Scientist: The target is a host attachment protein from Bacteroidota: MKTNNNLGIWMDHATAHLIDLNSKDECRIIVSKFTTDVKEDALIKSESLMHNKRQQMQEEYYEEIGAKILKYTHVLLFGPTNAKVELHNYLNKNLHFKDVKIDIEAADKMTDNEKNAFVKSHFETI

The starting design is an 83-residue minibinder: GATREEKIRFFLESMEIYQELRRMFEEGRGADLEELRRLRERMKRLYREIQRKIRDPEDAQWYRELFKSLFNLALLVERRANQ

Computed backbone of the complex, before any changes:
Amino acid sequence: MKTNNNLGIWMDHATAHLIDLNSKDECRIIVSKFTTDVKEDALIKSESLMHNKRQQMQEEYYEEIGAKILKYTHVLLFGPTNAKVELHNYLNKNLHFKDVKIDIEAADKMTDNEKNAFVKSHFETI
Amino acid sequence: GATREEKIRFFLESMEIYQELRRMFEEGRGADLEELRRLRERMKRLYREIQRKIRDPEDAQWYRELFKSLFNLALLVERRANQ
Repeated sequence: MKTNNNLGIWMDHATAHLIDLNSKDECRIIVSKFTTDVKEDALIKSESLMHNKRQQMQEEYYEEIGAKILKYTHVLLFGPTNAKVELHNYLNKNLHFKDVKIDIEAADKMTDNEKNAFVKSHFETI
Repeated sequence: GATREEKIRFFLESMEIYQELRRMFEEGRGADLEELRRLRERMKRLYREIQRKIRDPEDAQWYRELFKSLFNLALLVERRANQ
């Protein structure tokens, strides 16, 4: 088990800003990657293919974020959309994350300084 | 409400916009601000059409959260281009 490593993630459905206050490079940004080989003609045949593609894209994004989370013991997820809740639910289905404590907070648009302060305050009060 | 063809167009155009914004983000200081301005206008027009025609509550919420995120990404692209 790693020692106490804290991570804050400000996220919406397009970007995740990783804030590790103990890192020299304090902010890393994951931009969701759109990878699809589904063509318009296939989508015309089924609305369910469109919904499946939507879910696939979100899961790929959440998998990439999850890979970063595994390096930490305590993670704060915050941000202006429901993406933080969706990510948490996605990770809860995976036993690899059972030992990672995940907290969720609502938050609106923030400057980089505001994000850093929010993360610092959160971990100082727990 | 939206026809089937309109629903597909909304999804594909939204994904195209997403890919363009991601490319511009990766370009950083090299991103073309005039291209971004045109893209932001496309985003506004498309989102207004989506809001008017998408009636399913789950789909409407999905687009609302997506476009909130895309407008935030556009601001990030602009900020990085101006640094």

How does it sit?

Colleague: Binder helix 1 runs along target residues from I29 to M57, while helix 3 meets target D12 to A14, R54 and T81. Every structure and outcome here is computed rather than measured. Each mutant is compared with the template, the best design so far.

Scientist: With F to E at position 11, L to F at 12 and Q to L at 19, would the binder hold more firmly?

Colleague: No, far less firmly, with no reliable pose predicted. Binder F11 lies against target L43, M50, K53 and R54, L12 against target E40 and L43, and Q19 against target F34. Replacing a packed ring with a charge may be costly, but it isn't isolated.

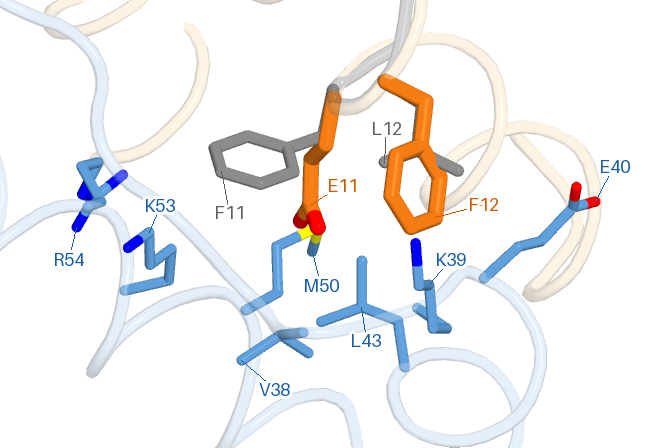
F to E at 11 and L to F at 12 on the template's pose, with old side chains gray, new ones orange and target residues, including L43 and M50, blue. Throughout, dashed lines are the polar contacts of just the one model drawn; some don't hold up in repeat predictions, and the text doesn't count them.

Scientist: How does affinity change with Y to I at position 18, W to F at 62 and K to S at 68?

Colleague: Predicted affinity rises, making this the template. Position 18 loses its hydrogen bond to target S32, 68 lets go of target P80 and T81, and 62 stays on target R54. Binder L73 gains target T15, but the contacts don't readily explain the improvement.

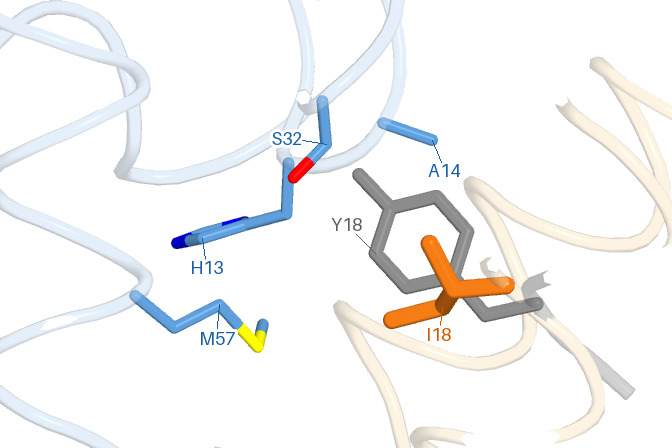
Y to I at 18, with target A14, S32 and M57.

Scientist: Is binding lower or higher after M to F at position 15, Q to Y at 19 and E to S at 65?

Colleague: Far lower in the prediction, with no dependable pose. Binder M15 rests on target F34 and M57, while Q19 and E65 hydrogen-bond to the target backbone at T36 and N82. Rigid rings may fit poorly where flexible chains sit.

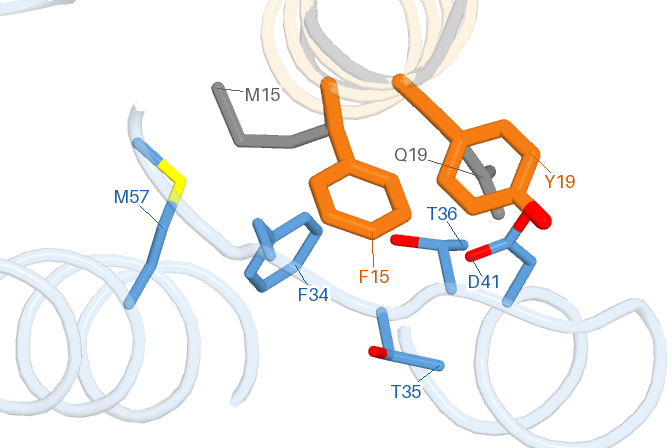
M to F at 15 and Q to Y at 19 on the template's pose, with target F34, T36 and M57.

Scientist: Would I to V at position 8, L to E at 12 and D to E at 59 make the binder better?

Colleague: Probably not; it looks far worse, and its placement is uncertain. Binder I8 touches target I44 to S46, and D59 pairs with target R54. Binder L12 sits on target D41, which might repel a glutamate.

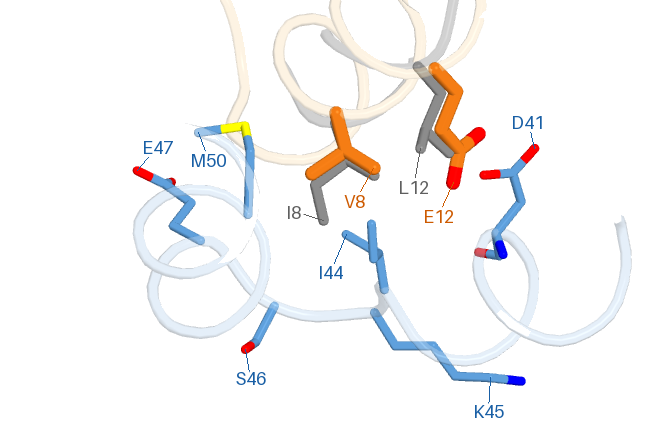
I to V at 8 and L to E at 12 on the template's pose, with target D41 and I44.

Scientist: Does F to K at position 25 favour or disfavour binding?

Colleague: It strongly disfavours predicted binding. Binder F25 covers target I29 and V31, a hydrophobic patch presumably unsuited to a charge. The mutant sits differently, its lysine just grazing target L43.

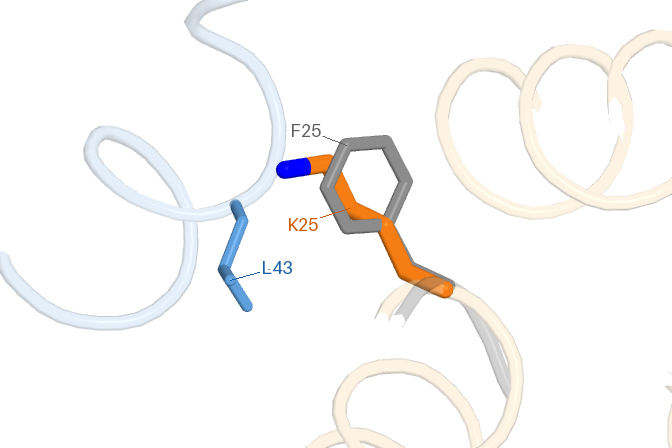
F to K at 25, with the old binder laid onto the new pose and target L43 drawn.

Scientist: True or false: R to E at position 4, R to S at 22 and N to W at 72 strengthen binding.

Colleague: False; modelled binding gets far weaker, with no trustworthy pose. Binder R4 only brushes the target, but R22 lies along target V31 and K33, and N72 against target K109. Serine may be too short, or tryptophan too bulky.

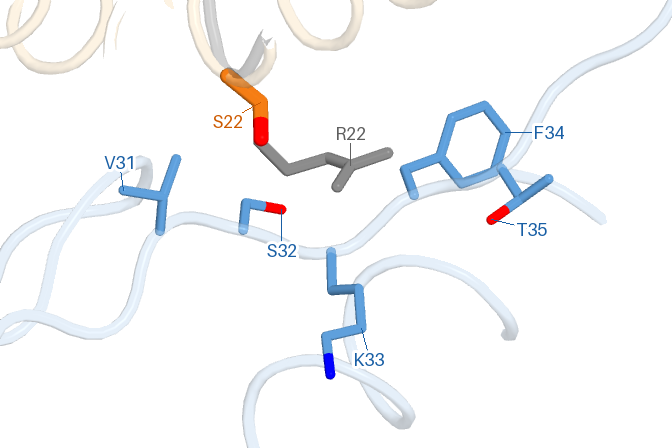
R to S at 22 on the template's pose, with target V31 and K33.

Scientist: With Q to R at position 19 and N to Q at 72, would it hold more firmly?

Colleague: No, far less firmly, and no clear pose is predicted. Arginine may disrupt the hydrogen bond from binder Q19 to target T36, though the longer amide beside target K109 could also matter.

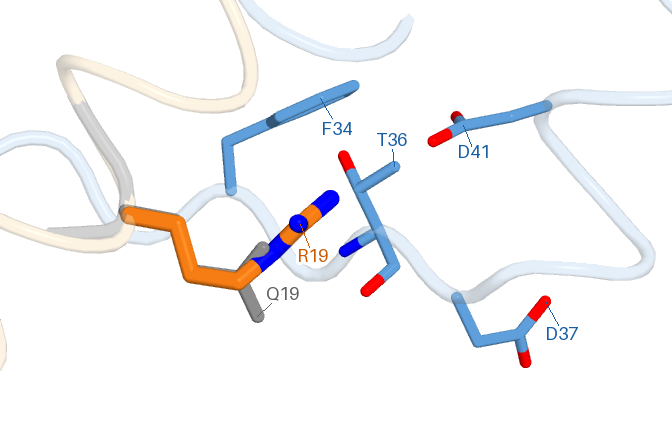
Q to R at 19 on the template's pose, with target F34 and T36.

Scientist: Describe the effect of F to L at position 11, Q to N at 19 and E to K at 65.

Colleague: Predicted affinity falls sharply, leaving the pose unresolved. Leucine offers target M50, K53 and R54 less surface, and asparagine may not reach target T36. Lysine removes a like charge near target E86 but may sacrifice the bond to target N82.

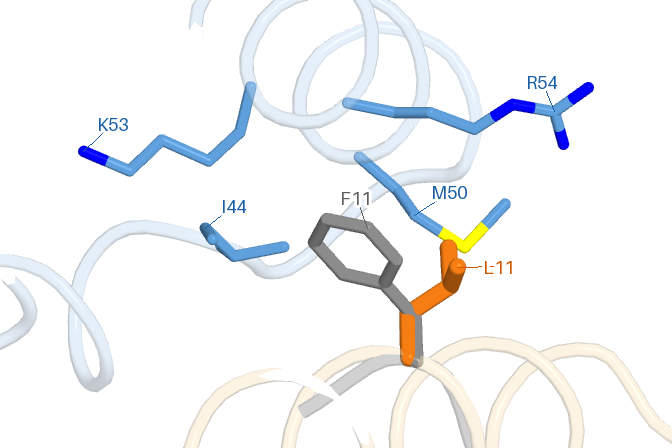
F to L at 11 on the template's pose, with target M50, K53 and R54.

Scientist: Is binding lower or higher after F to Y at position 62?

Colleague: Higher, as predicted from the structure, and this becomes the template. Both rings lie against target R54, and binder Q19 gains contact with target F34. The hydroxyl may suit these polar surroundings, although it shows no new hydrogen bond.

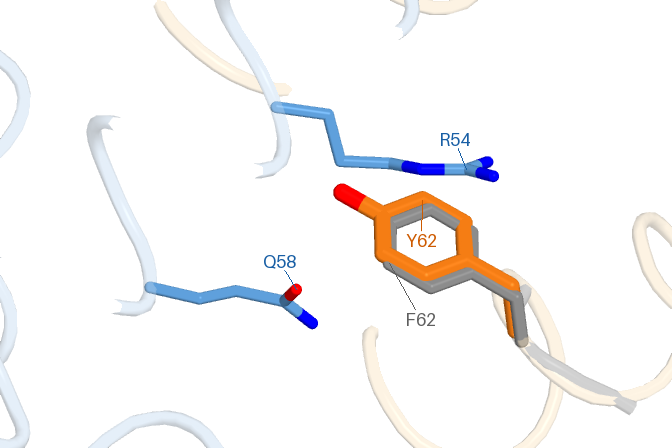
F to Y at 62, with target R54 and Q58.

Scientist: Would K to V at position 7 and Y to K at 62 improve it?

Colleague: Probably not; it looks far worse and cannot be placed reliably. Valine cannot keep binder K7's salt bridge to target E47, and lysine brings a positive charge toward target R54. Either could hurt.

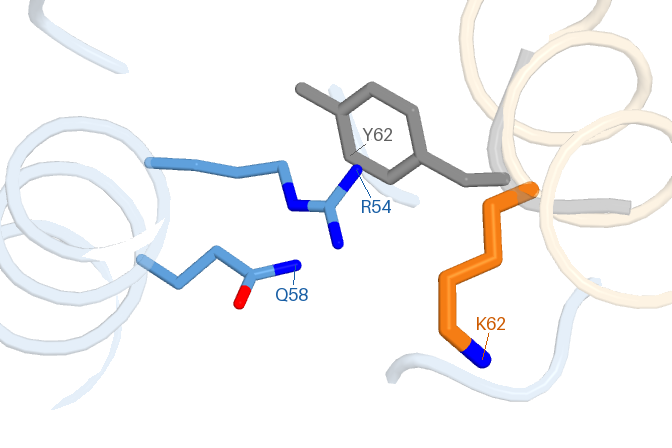
Y to K at 62 on the template's pose, with target R54 and Q58.

Scientist: Do L to Y at position 12 and L to E at 75 favour or disfavour binding?

Colleague: Neither, by prediction, so the template stays. Tyrosine extends contact from target D41 to V38 and A42, and glutamate forms a salt bridge with target K109, while binder I8 loses target I44. Added contacts need not improve a design.

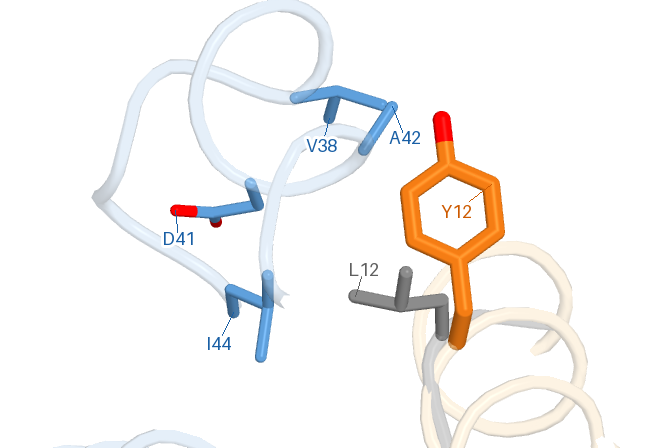
L to Y at 12, with target V38, D41 and A42.

Scientist: True or false: Q to K at position 19, L to Y at 46 and Y to F at 62 strengthen binding.

Colleague: False; computed binding gets weaker. Lysine touches target T35 but loses glutamine's hydrogen bonds to target F34 and T36. Binder position 46 makes no lasting contact either way. Phenylalanine undoes the earlier gain at 62, so lysine may not be solely responsible.

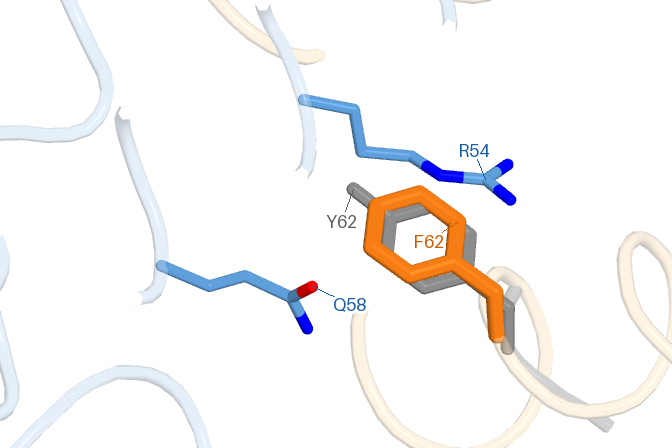
Y to F at 62, with target R54 and Q58.

Scientist: With Y to R at position 62, would it hold more firmly?

Colleague: No, far less firmly, with no convincing pose predicted. An aromatic ring can lie against target R54, whereas another arginine probably repels it.

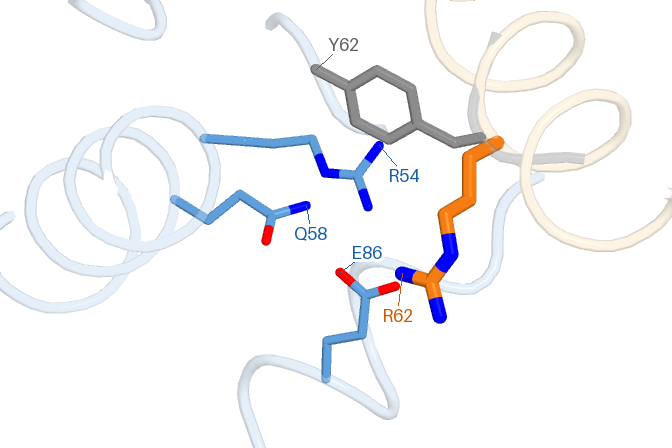
Y to R at 62 on the template's pose, with target R54, Q58 and E86.

Scientist: What does S to D at position 69 do to affinity?

Colleague: Predicted affinity falls steeply, and the pose becomes uncertain. Binder S69 nestles against target D12, H13 and A14, hydrogen-bonding to the H13 backbone. Aspartate probably crowds this loop and repels target D12.

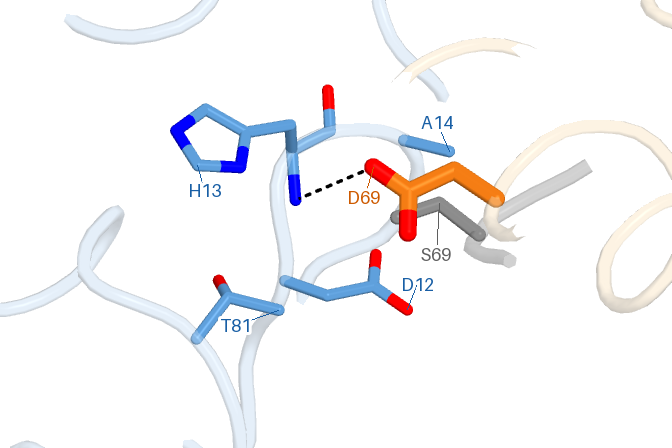
S to D at 69, with target D12, H13 and A14.

Scientist: Is binding lower or higher after M to A at position 15 and L to R at 73?

Colleague: Much lower as modelled, without a settled pose. Alanine removes most of the side chain touching target F34 and M57, while arginine puts bulk and charge by target A14 and T15. Both plausibly spoil hydrophobic packing.

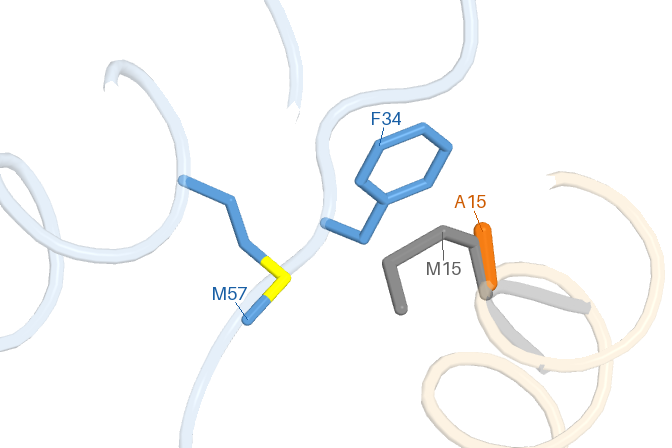
M to A at 15 on the template's pose, with target F34 and M57.

Scientist: Would R to E at position 4 and I to G at 18 make it better?

Colleague: Probably, yes, and this becomes the template. Position 4 moves its backbone hydrogen bond from target K45 to E47, despite the like charge, and touches target S46. Position 18 makes little contact before or after. Binder I8, M15 and R22 gain contacts with target M50, T36 and V31 respectively, suggesting closer seating, though neither substitution can be credited alone.

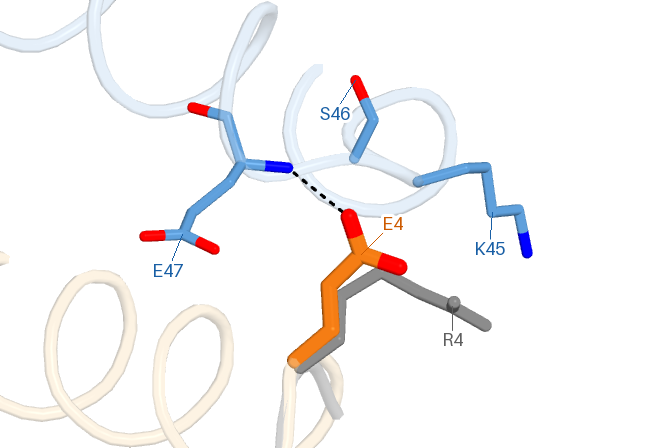
R to E at 4, with target K45, S46 and E47.

Scientist: Comment on K to E at position 7, F to L at 25 and L to Y at 76.

Colleague: Together they disfavour predicted binding. The salt bridge to target E47 gives way to like charges, and leucine only skims target I29 and V31. Tyrosine adds target H17, apparently without compensating.

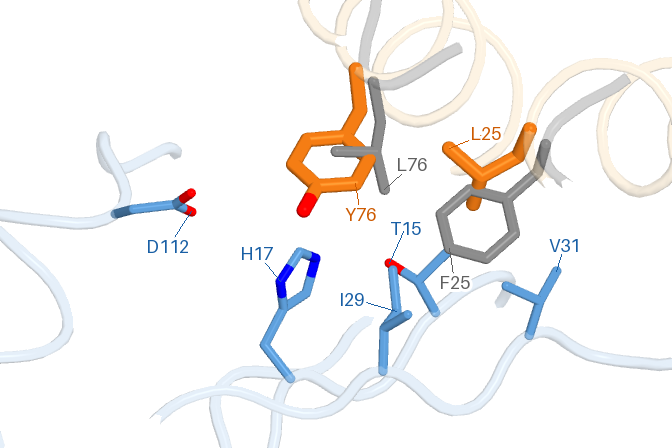
L to Y at 76 and F to L at 25, with target H17, I29 and V31.

Scientist: True or false: F to L at position 11 and F to V at 25 strengthen binding.

Colleague: False; expected binding is far weaker. Leucine still reaches target M50, K53 and R54, but valine loses target I29 and scarcely meets V31. That points toward position 25 without clearing 11.

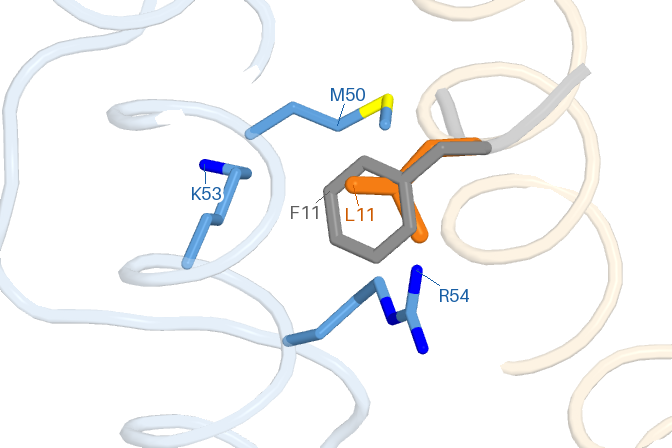
F to L at 11, with target M50, K53 and R54.

Scientist: With Y to W at position 62, S to I at 68 and L to D at 75, would it hold more firmly?

Colleague: No, about as firmly by prediction, so the template stays. Tryptophan keeps target R54 and hydrogen-bonds to Q58, position 68 remains peripheral, and aspartate gains a salt bridge to target K109. The contacts don't explain why no gain follows.

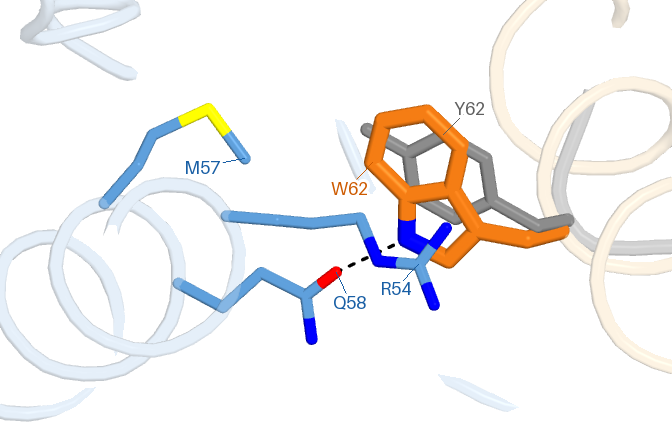
Y to W at 62, with target R54, M57 and Q58.

Scientist: Which design comes out best?

Colleague: The one carrying R to E at position 4, Y to G at 18, W to Y at 62 and K to S at 68. It has a confidently predicted interface and ranks far above the start: GATEEEKIRFFLESMEIGQELRRMFEEGRGADLEELRRLRERMKRLYREIQRKIRDPEDAQYYRELFSSLFNLALLVERRANQ

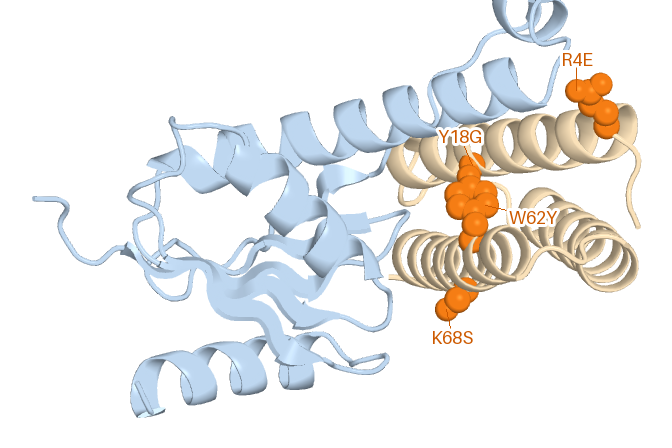
The final complex, target pale blue and binder pale orange, with side chains differing from the start as orange spheres.

Scientist: What does this target want from a binder?

Colleague: The predictions favour binder F25 over target I29 and V31, an aromatic at 62 against target R54, with tyrosine ahead of phenylalanine, and a small serine at 69 against the target's D12 to A14 loop. Combined substitutions suggest keeping the binder's hydrophobic I8, F11, M15 and L73, its Q19 for backbone hydrogen bonds, and its K7 opposite target E47. Positions 18 and 68 seem to need no bulk. The predictions argue against lysine or smaller side chains at 25, positive charge at 62 and aspartate at 69.